Target: the PTS EIIA type-2 domain of Escherichia coli multiphosphoryl transfer protein 2.

Target sequence: PLVTAECITLESDWRSKEEVLKGMTDNLLLAGRCRYPRKLEADLWAREAVFSTGLGFSFAIPHSKSEHIEQSTISVARLQAPVRWGDDEAQFIIMLTLNKHAAGDQHMRIFSRLARRIMHEEFRNALVNAASADAIASLLQHE

Starting antibody Fv, numbered sequentially along each chain: VH: QVQLVQSGAEVKKPGASVKVSCKAFGYTFTDYSLHWVRQAPGQGLEWVGWISPDGDYSNYAQKFQGRVTMTRDTSISTAYMELSRLRSDDTAVYYCARVGSIRTGNTIWGQGTMVTVSS VL: DIQMTQSPSSVSASVGDRVTIACRASESLDDNLNWYQQRPGKAPQLLIYAASSLQSGVPSRFSGSGSGTDFTLTINSLQPEDFATYYCQQALELPLTFGGGTKLEIK

Predicted complex (target, then binder):
């Protein structure tokens, strides 16, 4: 499955974009979905370099199609305080790491659908106020 | 106001090196990566490489691999591109650029630095 | 690497004309496509991002359309200050790649 509670971090104390990306890729290692988190992190930074992924509303969707993710995964971090994300701030991070060889052009469709859903206040509020990692996983699985 | 100001024009001989600077104003330098793009006279735009906000990651276009180094000095909000073993076909205007975001655009370019390589 | 093919390479047109410029990518970009204007002797300036979003300060006579691999920049009612070279640029992955440019000349 794309979403698993193992890759959802609530009340995270990460204080910078750098800490967020490093911590979330480390979580993918711990979940058995990535063998080389620093290589995956490099791919995420390379994608950020093309265009920053802040969406407004304190949400960001860092994403990459990477050969260093073994199984395509949606990861989440809900931070204790917002962090800088290009021109924006982000406090709710949804990270999309798609296996390069399995995904085809699927990643753009997943990204576009998710970004559209985040434009709706009801969906944002549901994510922000969710009581558990399982609740967040359920919200994202009904995409 | 957000601005990138580059060092002045350089004239070099083949085999020399050039180091172009790009100083950032009006934004938090460490929040954004920087790209370098060049343009030979009368030609299109060619990506040279990029450096991450804190300098930990960089990539260069294949044709520049081994000849270009990108660095940044966060204490003075300045990025550098050094190109070595210059050839006449490295003659170009070199631009630094801060790319924007999917939500707002806002890509900002420096004014360009002409580097002329002649025998 | 994503290859960008831009056409035409040049166009001559009169003030008031409608001009279209095409850009094709070697693989799907969805809407990750930027357009730049470069006036002679100046740095490029962003006109359009995300295929169709107009950068702040750009006149409404400029518009962008397309998704996937085929994109178009349209200038309605061409003005003298629109004499420039236009570039498309894919905004999906590194290395950043640009179309070859379209030089717009006023007759």
């Amino acid at each position: 499955p794309l979403v698993t509670a193992e890759c959802i971090t609530l009340e995270s104390d990460w204080r910078s974009k750098e800490e967020v990306l490093k911590g979330m890729t480390d979580n993918l290692l711990l979940a058995g979905r990535c063998r080389y988190p620093r290589k995956l992190e490099a791919d995420l930074w390379a994608r950020e370099a093309v265009f920053s992924t802040g969406l407004g509303f304190s949400f960001a969707i860092p994403h990459s199609k990477s050969e260093h993710i073994e199984q395509s995964t949606i990861s989440v971090a809900r931070l204790q305080a917002p962090v800088r994300w290009g021109d924006d701030e982000a406090q709710f991070i949804i990270m999309l790491t798609l296996n390069k060889h399995a995904a085809g052009d699927q990643h753009m469709r997943i990204f576009s659908r998710l970004a559209r859903r985040i434009m709706h206040e009801e969906f944002r509020n549901a994510l922000v106020n969710a009581a558990s990692a399982d609740a967040i996983a359920s919200l994202l699985q009904h995409e | 106001q957000v601005q990138l100001v580059q060092s002045g024009a350089e004239v070099k001989k083949p085999g020399a090196s050039v180091k172009v600077s790009c100083k950032a104003f009006g934004y938090t330098f460490t929040d954004y990566s920087l790209h370098w793009v060049r343009q030979a006279p009368g030609q299109g735009l060619e990506w040279v490489g990029w450096i991450s906000p804190d300098g930990d990651y960089s990539n260069y276009a294949q044709k520049f691999q081994g000849r270009v180094t990108m660095t940044r000095d966060t204490s003075i909000s300045t990025a550098y591109m050094e190109l070595s073993r210059l050839r006449s076909d490295d003659t170009a205007v070199y631009y630094c650029a801060r790319v924007g975001s999917i939500r707002t655009g806002n890509t900002i370019w420096g004014q360009g630095t002409m580097v002329t390589v002649s025998s | 690497d994503i290859q960008m093919t831009q056409s035409p390479s040049s166009v001559s047109a009169s003030v008031g004309d409608r001009v279209t410029i095409a850009c094709r990518a070697s693989e799907s970009l969805d809407d990750n496509l930027n357009w730049y204007q470069q006036r002679p002797g100046k740095a490029p300036q962003l006109l359009i991002y995300a295929a169709s979003s107009l950068q702040s300060g750009v006149p409404s006579r400029f518009s962008g359309s397309g998704s996937g691999t085929d994109f178009t920049l349209t200038i309605n009612s061409l003005q003298p200050e629109d004499f420039a070279t236009y570039y498309c640029q894919q905004a999906l992955e590194l290395p950043l790649t640009f179309g070859g440019g379209t030089k717009l000349e006023i007759k």

All structures and effects on binding described here were computed, and none was measured experimentally.

## Mutant 1: heavy S101F

Heavy S101F underperformed the starting design, the initial reference, by a wide margin in silico. Heavy Ser101, in CDR-H3, had rested against target Ser52. The mutant could not be placed reliably on the target, so its contacts were unknown, but the ring may have been too large for this site.

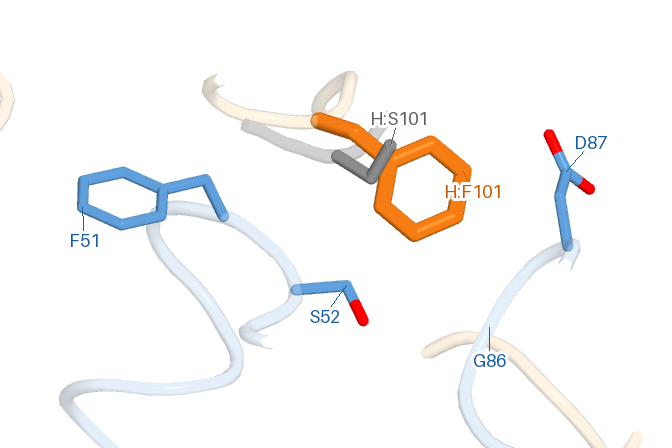
Heavy S101F is shown near target Phe51, Ser52 and Asp87, with the old side chain gray, the new one orange and target residues blue. Each close-up shows one of several predicted models, with close polar atoms joined by dashes; some don't hold up in repeat predictions, and the text doesn't count them.

## Mutant 2: heavy I102H + light N34I

Heavy I102H + light N34I roughly matched the reference in silico and was not kept. Heavy His102 retained contact with target Phe51 but lost the isoleucine's packing against target Thr53 and its backbone hydrogen bond with target Ser52. Light Ile34, in CDR-L1, met target Phe51 as the asparagine had. New contacts to that ring from heavy Val99 and light Ala91 may have offset the losses.

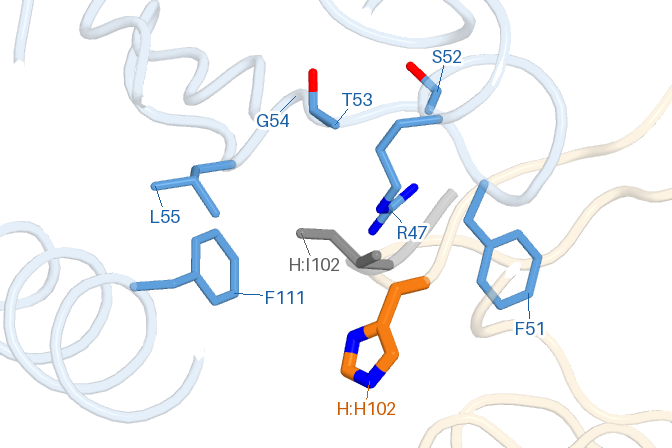
Heavy I102H is shown with target Phe51, Ser52, Thr53, Leu55 and Phe111.

## Mutant 3: heavy S101Y

In silico, heavy S101Y greatly underperformed the reference. Replacing the serine beside target Ser52 again left no dependable model of the complex. Tyrosine restored a hydroxyl yet fared like phenylalanine, which pointed to aromatic bulk as the likely problem.

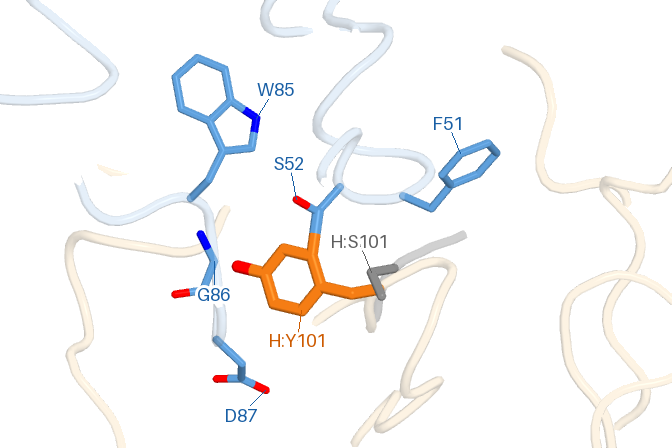
Heavy S101Y is shown beside target Ser52, Trp85, Gly86 and Asp87.

## Mutant 4: heavy S101F + heavy I102S

Heavy S101F + heavy I102S underperformed severely in silico, and its binding mode was unresolved. Shrinking the neighboring residue, which had covered target Phe51 and Thr53, did not rescue heavy Phe101. The effect of heavy Ser102 itself could not be separated.

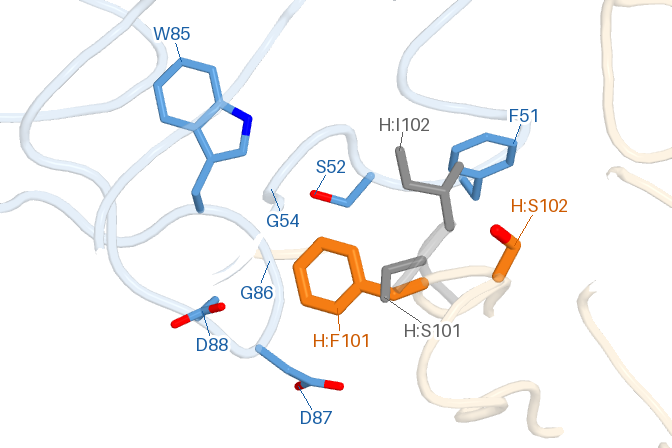
Heavy S101F + heavy I102S is shown with target Phe51, Ser52, Asp87 and Asp88.

## Mutant 5: heavy V99N + heavy I102P

The computed performance of heavy V99N + heavy I102P was level with the reference, which was retained. Heavy Val99 had only grazed target Ala49 and Val50, whereas the asparagine lay against target Ala49 and hydrogen-bonded to the backbone of target Glu48. Heavy Pro102 still met target Phe51 but lost target Thr53 and the backbone bond to target Ser52, consistent with proline's lack of an amide hydrogen. Gains and losses in CDR-H3 may have cancelled.

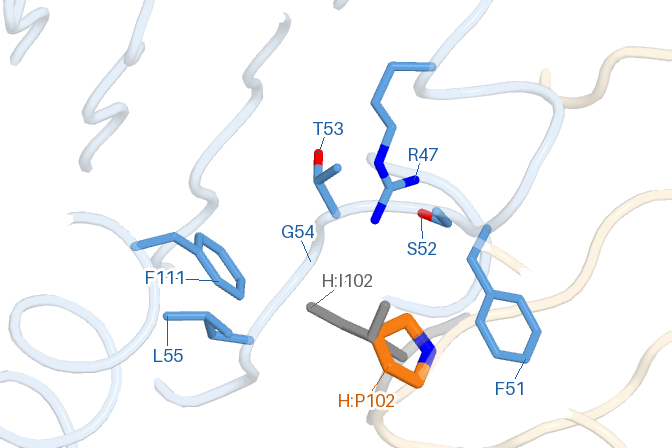
Heavy I102P is shown near target Phe51, Ser52 and Thr53.

## Mutant 6: heavy W50Y + light Y49M

Heavy W50Y + light Y49M outperformed the reference in silico and replaced it. In CDR-H2, heavy Tyr50 stayed against the helical target residues Ala46 and Ala49 but gave up the tryptophan's contact with target Trp45. Light Met49, a framework residue, made no consistent contact where the tyrosine had met target Phe51, and light Ala91 now engaged that ring. Smaller side chains may have allowed a closer fit, although the contacts did not clearly explain the gain and neither substitution was tested alone.

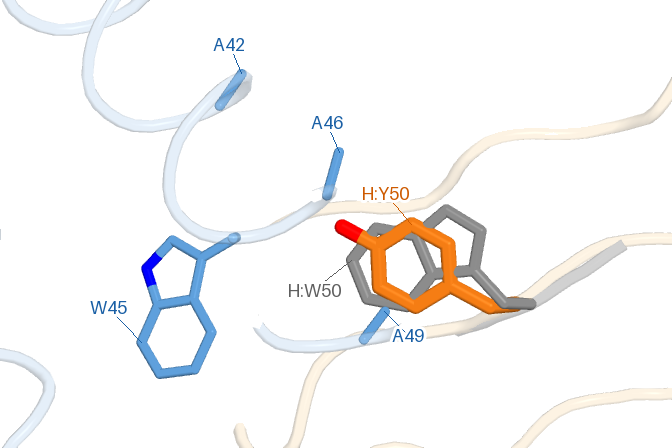
Heavy W50Y is shown with target Ala42, Trp45, Ala46 and Ala49.

## Mutant 7: heavy D31Y + light E93M

Heavy D31Y + light E93M slightly underperformed the new reference in silico. In CDR-H1, heavy Tyr31 still lay against target Arg84 but could not form the aspartate's salt bridge. Hydrogen bonds from heavy Thr104 and Asn106 to target Asp87 also disappeared. Light residue 93 only brushed target Val50 before and after, so the lost polar contacts were a plausible cause.

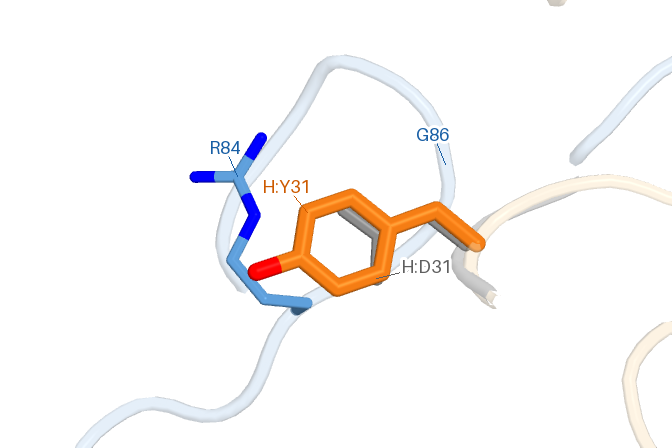
Heavy D31Y is shown beside target Arg84 and Gly86.

## Mutant 8: heavy I102L

Heavy I102L made no appreciable difference in silico and was not adopted. Leucine preserved the backbone bond with target Ser52 and the packing against target Phe51, Thr53 and Phe111, though not target Leu55. This largely hydrophobic patch appeared to accept either isomer.

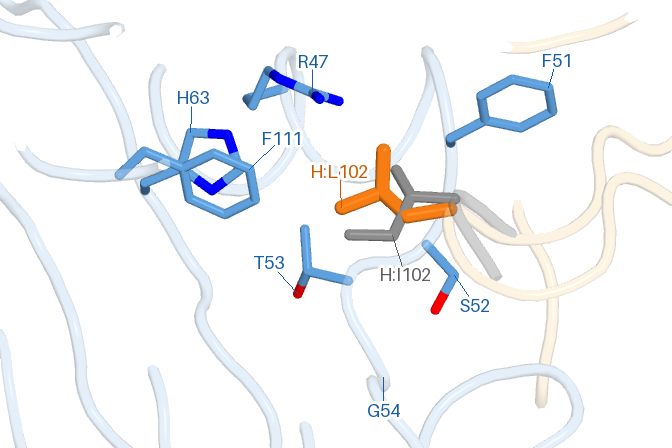
Heavy I102L is shown with target Phe51, Ser52, Thr53 and Phe111.

## Mutant 9: heavy D56R + light D30Y

With heavy D56R + light D30Y, the design outperformed the reference in silico, and both substitutions were carried forward. Heavy Asp56, in CDR-H2, had lacked a stable partner, while the arginine formed a salt bridge with target Glu41 despite the nearby positive charge of target Arg38. In CDR-L1, light Asp30 had only skimmed target Met108 and Ser112, whereas the tyrosine settled against target Asp105 and Met108. An aromatic ring generally suits methionine better than a carboxylate does, but either substitution could have produced the gain.

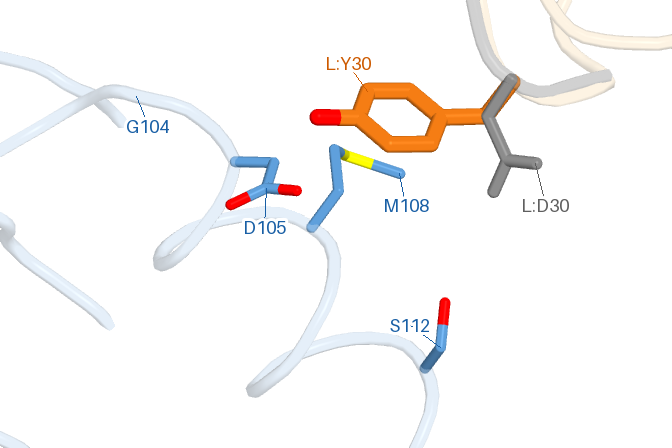
Light D30Y is shown near target Asp105, Met108 and Ser112.

## Mutant 10: heavy Y32H + heavy I102L

Heavy Y32H + heavy I102L performed on a par with the reference in silico and was set aside. Heavy His32, another ring capable of hydrogen bonding, reproduced the tyrosine's packing against target Gly86 and Asp87 and its bond to the latter. Heavy Leu102 held target Phe51, Ser52 and Thr53 but lost target Leu55 and Phe111. Target Asp87 exchanged hydrogen bonds from heavy Thr104 and Asn106 for a salt bridge with heavy Arg98, possibly an even trade.

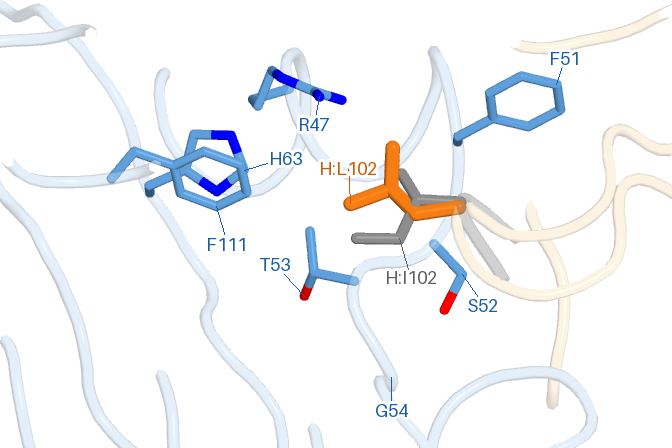
Heavy I102L is shown among target Phe51, Ser52, Thr53 and Phe111.

## Mutant 11: heavy R98Y + heavy T107I

Heavy R98Y + heavy T107I was essentially neutral in silico, leaving the reference unchanged. Heavy Tyr98 lost the arginine's marginal contact with target Asp87, while heavy Ile107 turned a glancing contact with target Phe51 into firm packing. Any hydrophobic gain may have been offset in CDR-H1, where heavy Asp31 lost packing against target Arg84 and heavy Tyr32 lost its hydrogen bond to target Asp87.

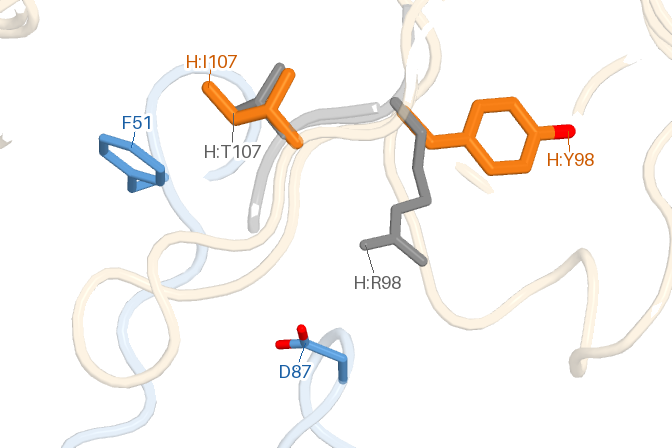
Heavy R98Y + heavy T107I is shown with target Phe51 and Asp87.

## Mutant 12: heavy G105N + light L92M

Heavy G105N + light L92M strongly underperformed in silico. Light Met92, in CDR-L3, engaged target Met108 more fully than the leucine had, and heavy Asn105 only brushed target Asp87. However, heavy Gly100 and Ile102 lost their backbone hydrogen bonds with target Ser52. Glycine permits backbone conformations that other residues disfavor, so its replacement may have distorted CDR-H3, although it was not tested separately.

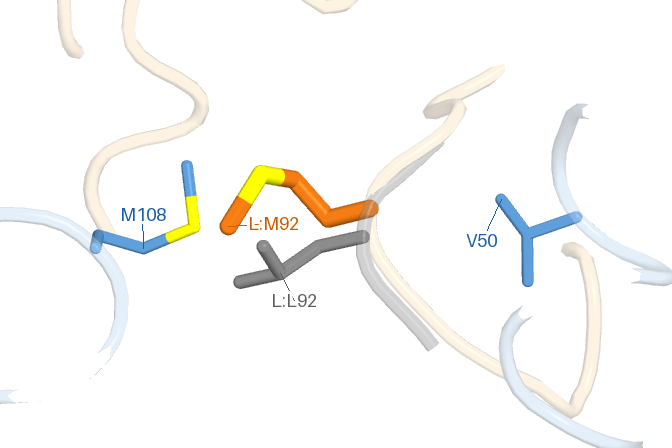
Light L92M is shown beside target Val50 and Met108.

## Mutant 13: heavy H35V + heavy Y50L

The pair heavy H35V + heavy Y50L underperformed by a large margin in silico and gave no trustworthy complex. Heavy His35 and Tyr50 had packed against the target helix and hydrogen-bonded to the backbones of target Ala49 and Ala46, respectively. Aliphatic side chains cannot make those bonds, which may explain the decline.

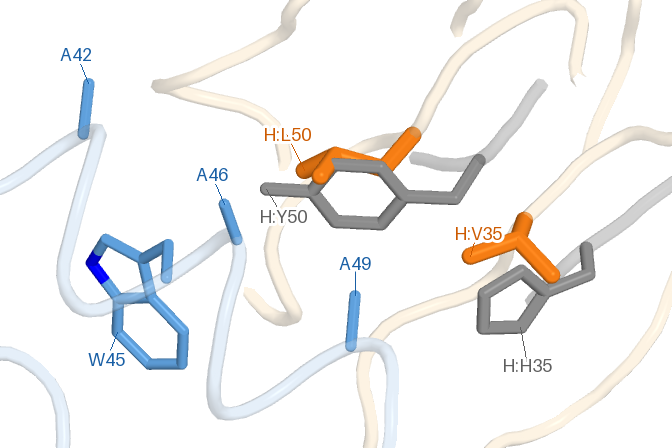
Heavy H35V + heavy Y50L is shown with target Trp45, Ala46 and Ala49.

## Mutant 14: heavy D31Q

Heavy D31Q underperformed the reference in silico. Glutamine remained against target Arg84, but the salt bridge was lost, as were more distant contacts such as that between heavy Ile102 and target Phe111. Together with the mutant containing heavy D31Y, this single substitution suggested that the negative charge mattered here.

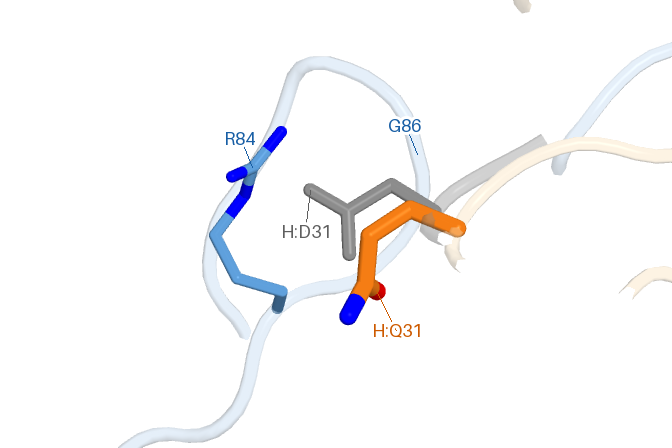
Heavy D31Q is shown near target Arg84 and Gly86.

## Mutant 15: heavy G105P + light L94A

In silico, heavy G105P + light L94A underperformed drastically, and no reliable binding orientation emerged. Light Leu94 had covered target Ala46 and Val50, while heavy Gly105 had made only slight contact with target Phe51 and Asp87. Lost hydrophobic packing, a proline-constrained CDR-H3 or both could have been responsible.

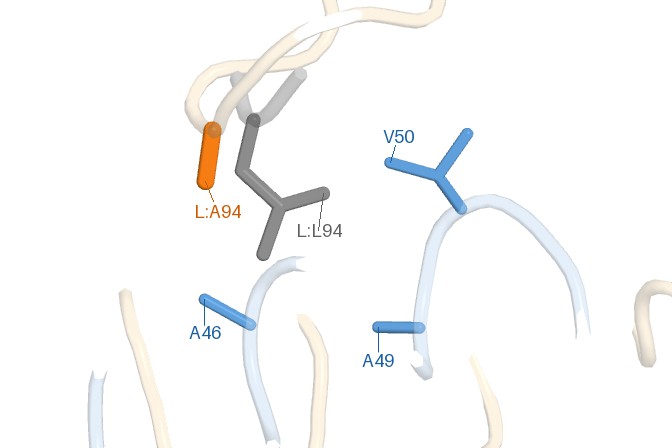
Light L94A is shown with target Ala46, Ala49 and Val50.

## Mutant 16: heavy G100M + light N34W

Heavy G100M + light N34W sharply underperformed the reference in silico. Heavy Met100 lost the glycine's backbone bond with target Ser52 and made only glancing contacts. Light Trp34 scarcely reached target Phe51, against which the smaller asparagine had rested, and heavy Ser101 also parted from target Ser52. The added bulk probably crowded this target loop out of its close fit.

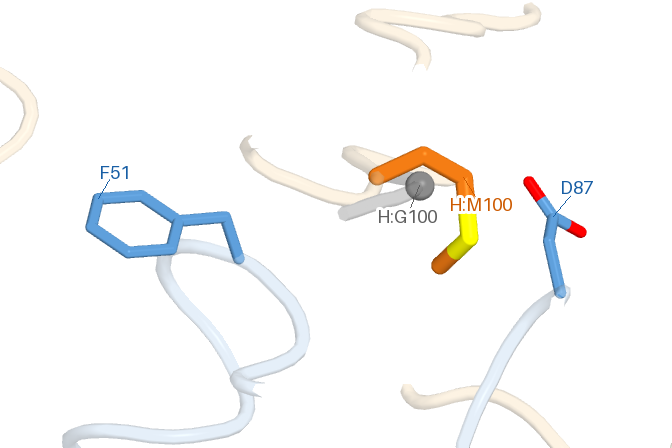
Heavy G100M is shown beside target Phe51 and Asp87.

## Mutant 17: heavy Y32H + heavy Y57F

Heavy Y32H + heavy Y57F was comparable to the reference in silico and was not retained. Heavy His32 again preserved the contacts with target Gly86 and Asp87. Heavy Phe57 lost the tyrosine's hydrogen bond to target Glu41 but still lay across target Glu41, Ala42 and Trp45, suggesting that the hydroxyl was dispensable.

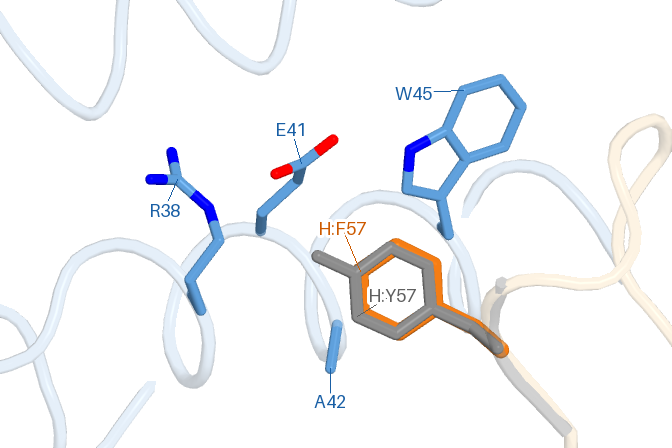
Heavy Y57F is shown with target Arg38, Glu41, Ala42 and Trp45.

## Mutant 18: heavy R56E

Heavy R56E slightly outperformed the reference in silico and was adopted. The arginine had paired with target Glu41 while lying near target Arg38, whereas the glutamate paired with target Lys22 while lying near target Glu41. Each thus combined attraction with repulsion, and the contacts did not explain the small advantage. Glutamate's extra length may have let it reach a partner that the original aspartate could not.

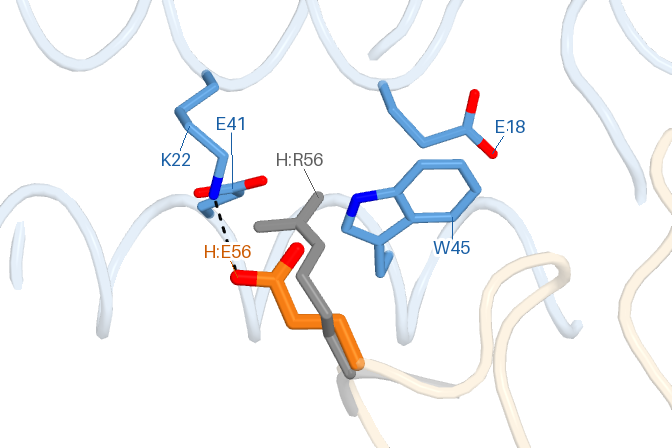
Heavy R56E is shown among target Glu18, Lys22, Glu41 and Trp45.

## Final design and predicted preferences

The best design was mutant 18, which carried heavy W50Y + heavy D56E + light D30Y + light Y49M relative to the start. It far outperformed the starting design in silico, and its interface was predicted with confidence.

Final sequence: VH: QVQLVQSGAEVKKPGASVKVSCKAFGYTFTDYSLHWVRQAPGQGLEWVGYISPDGEYSNYAQKFQGRVTMTRDTSISTAYMELSRLRSDDTAVYYCARVGSIRTGNTIWGQGTMVTVSS VL: DIQMTQSPSSVSASVGDRVTIACRASESLYDNLNWYQQRPGKAPQLLIMAASSLQSGVPSRFSGSGSGTDFTLTINSLQPEDFATYYCQQALELPLTFGGGTKLEIK

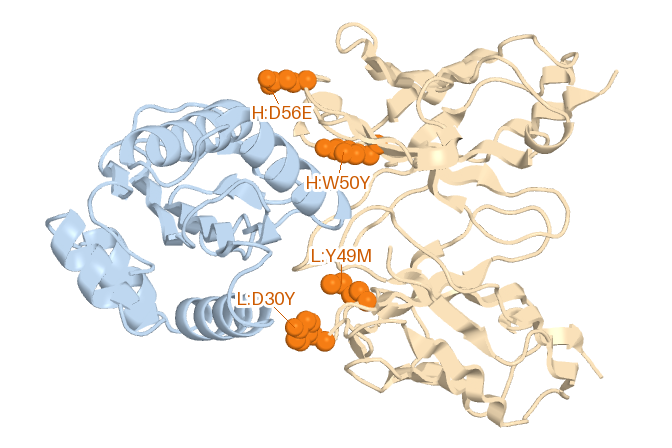
The final complex is shown with the target pale blue, the binder pale orange and the side chains that differ from the start as orange spheres.

The predictions favored a CDR-H3 that fitted closely around target Phe51 and paired with the backbone of target Ser52, with small residues at heavy Gly100, Ser101 and Gly105. Heavy position 102 was more tolerant, accepting leucine as readily as isoleucine. Along the target helix, the preferred design used rings capable of hydrogen bonding at heavy 35 and 50, an aromatic ring at heavy 57, and leucines at light 94 and 96 against target Val50.

At the edges, the predictions favored an acidic residue at heavy 31 facing target Arg84 and a long charged side chain at heavy 56, with glutamate narrowly ahead. Light Tyr30 against target Met108 and light Met49 beside target Phe51 each belonged to a favorable pair, although their individual contributions remained unknown.

The models argued most directly against aromatic residues at heavy 101 and loss of charge at heavy 31. Paired substitutions also cautioned against replacing the CDR-H3 glycines, enlarging light 34 to tryptophan, shortening light Leu94, or making heavy 35 and 50 aliphatic.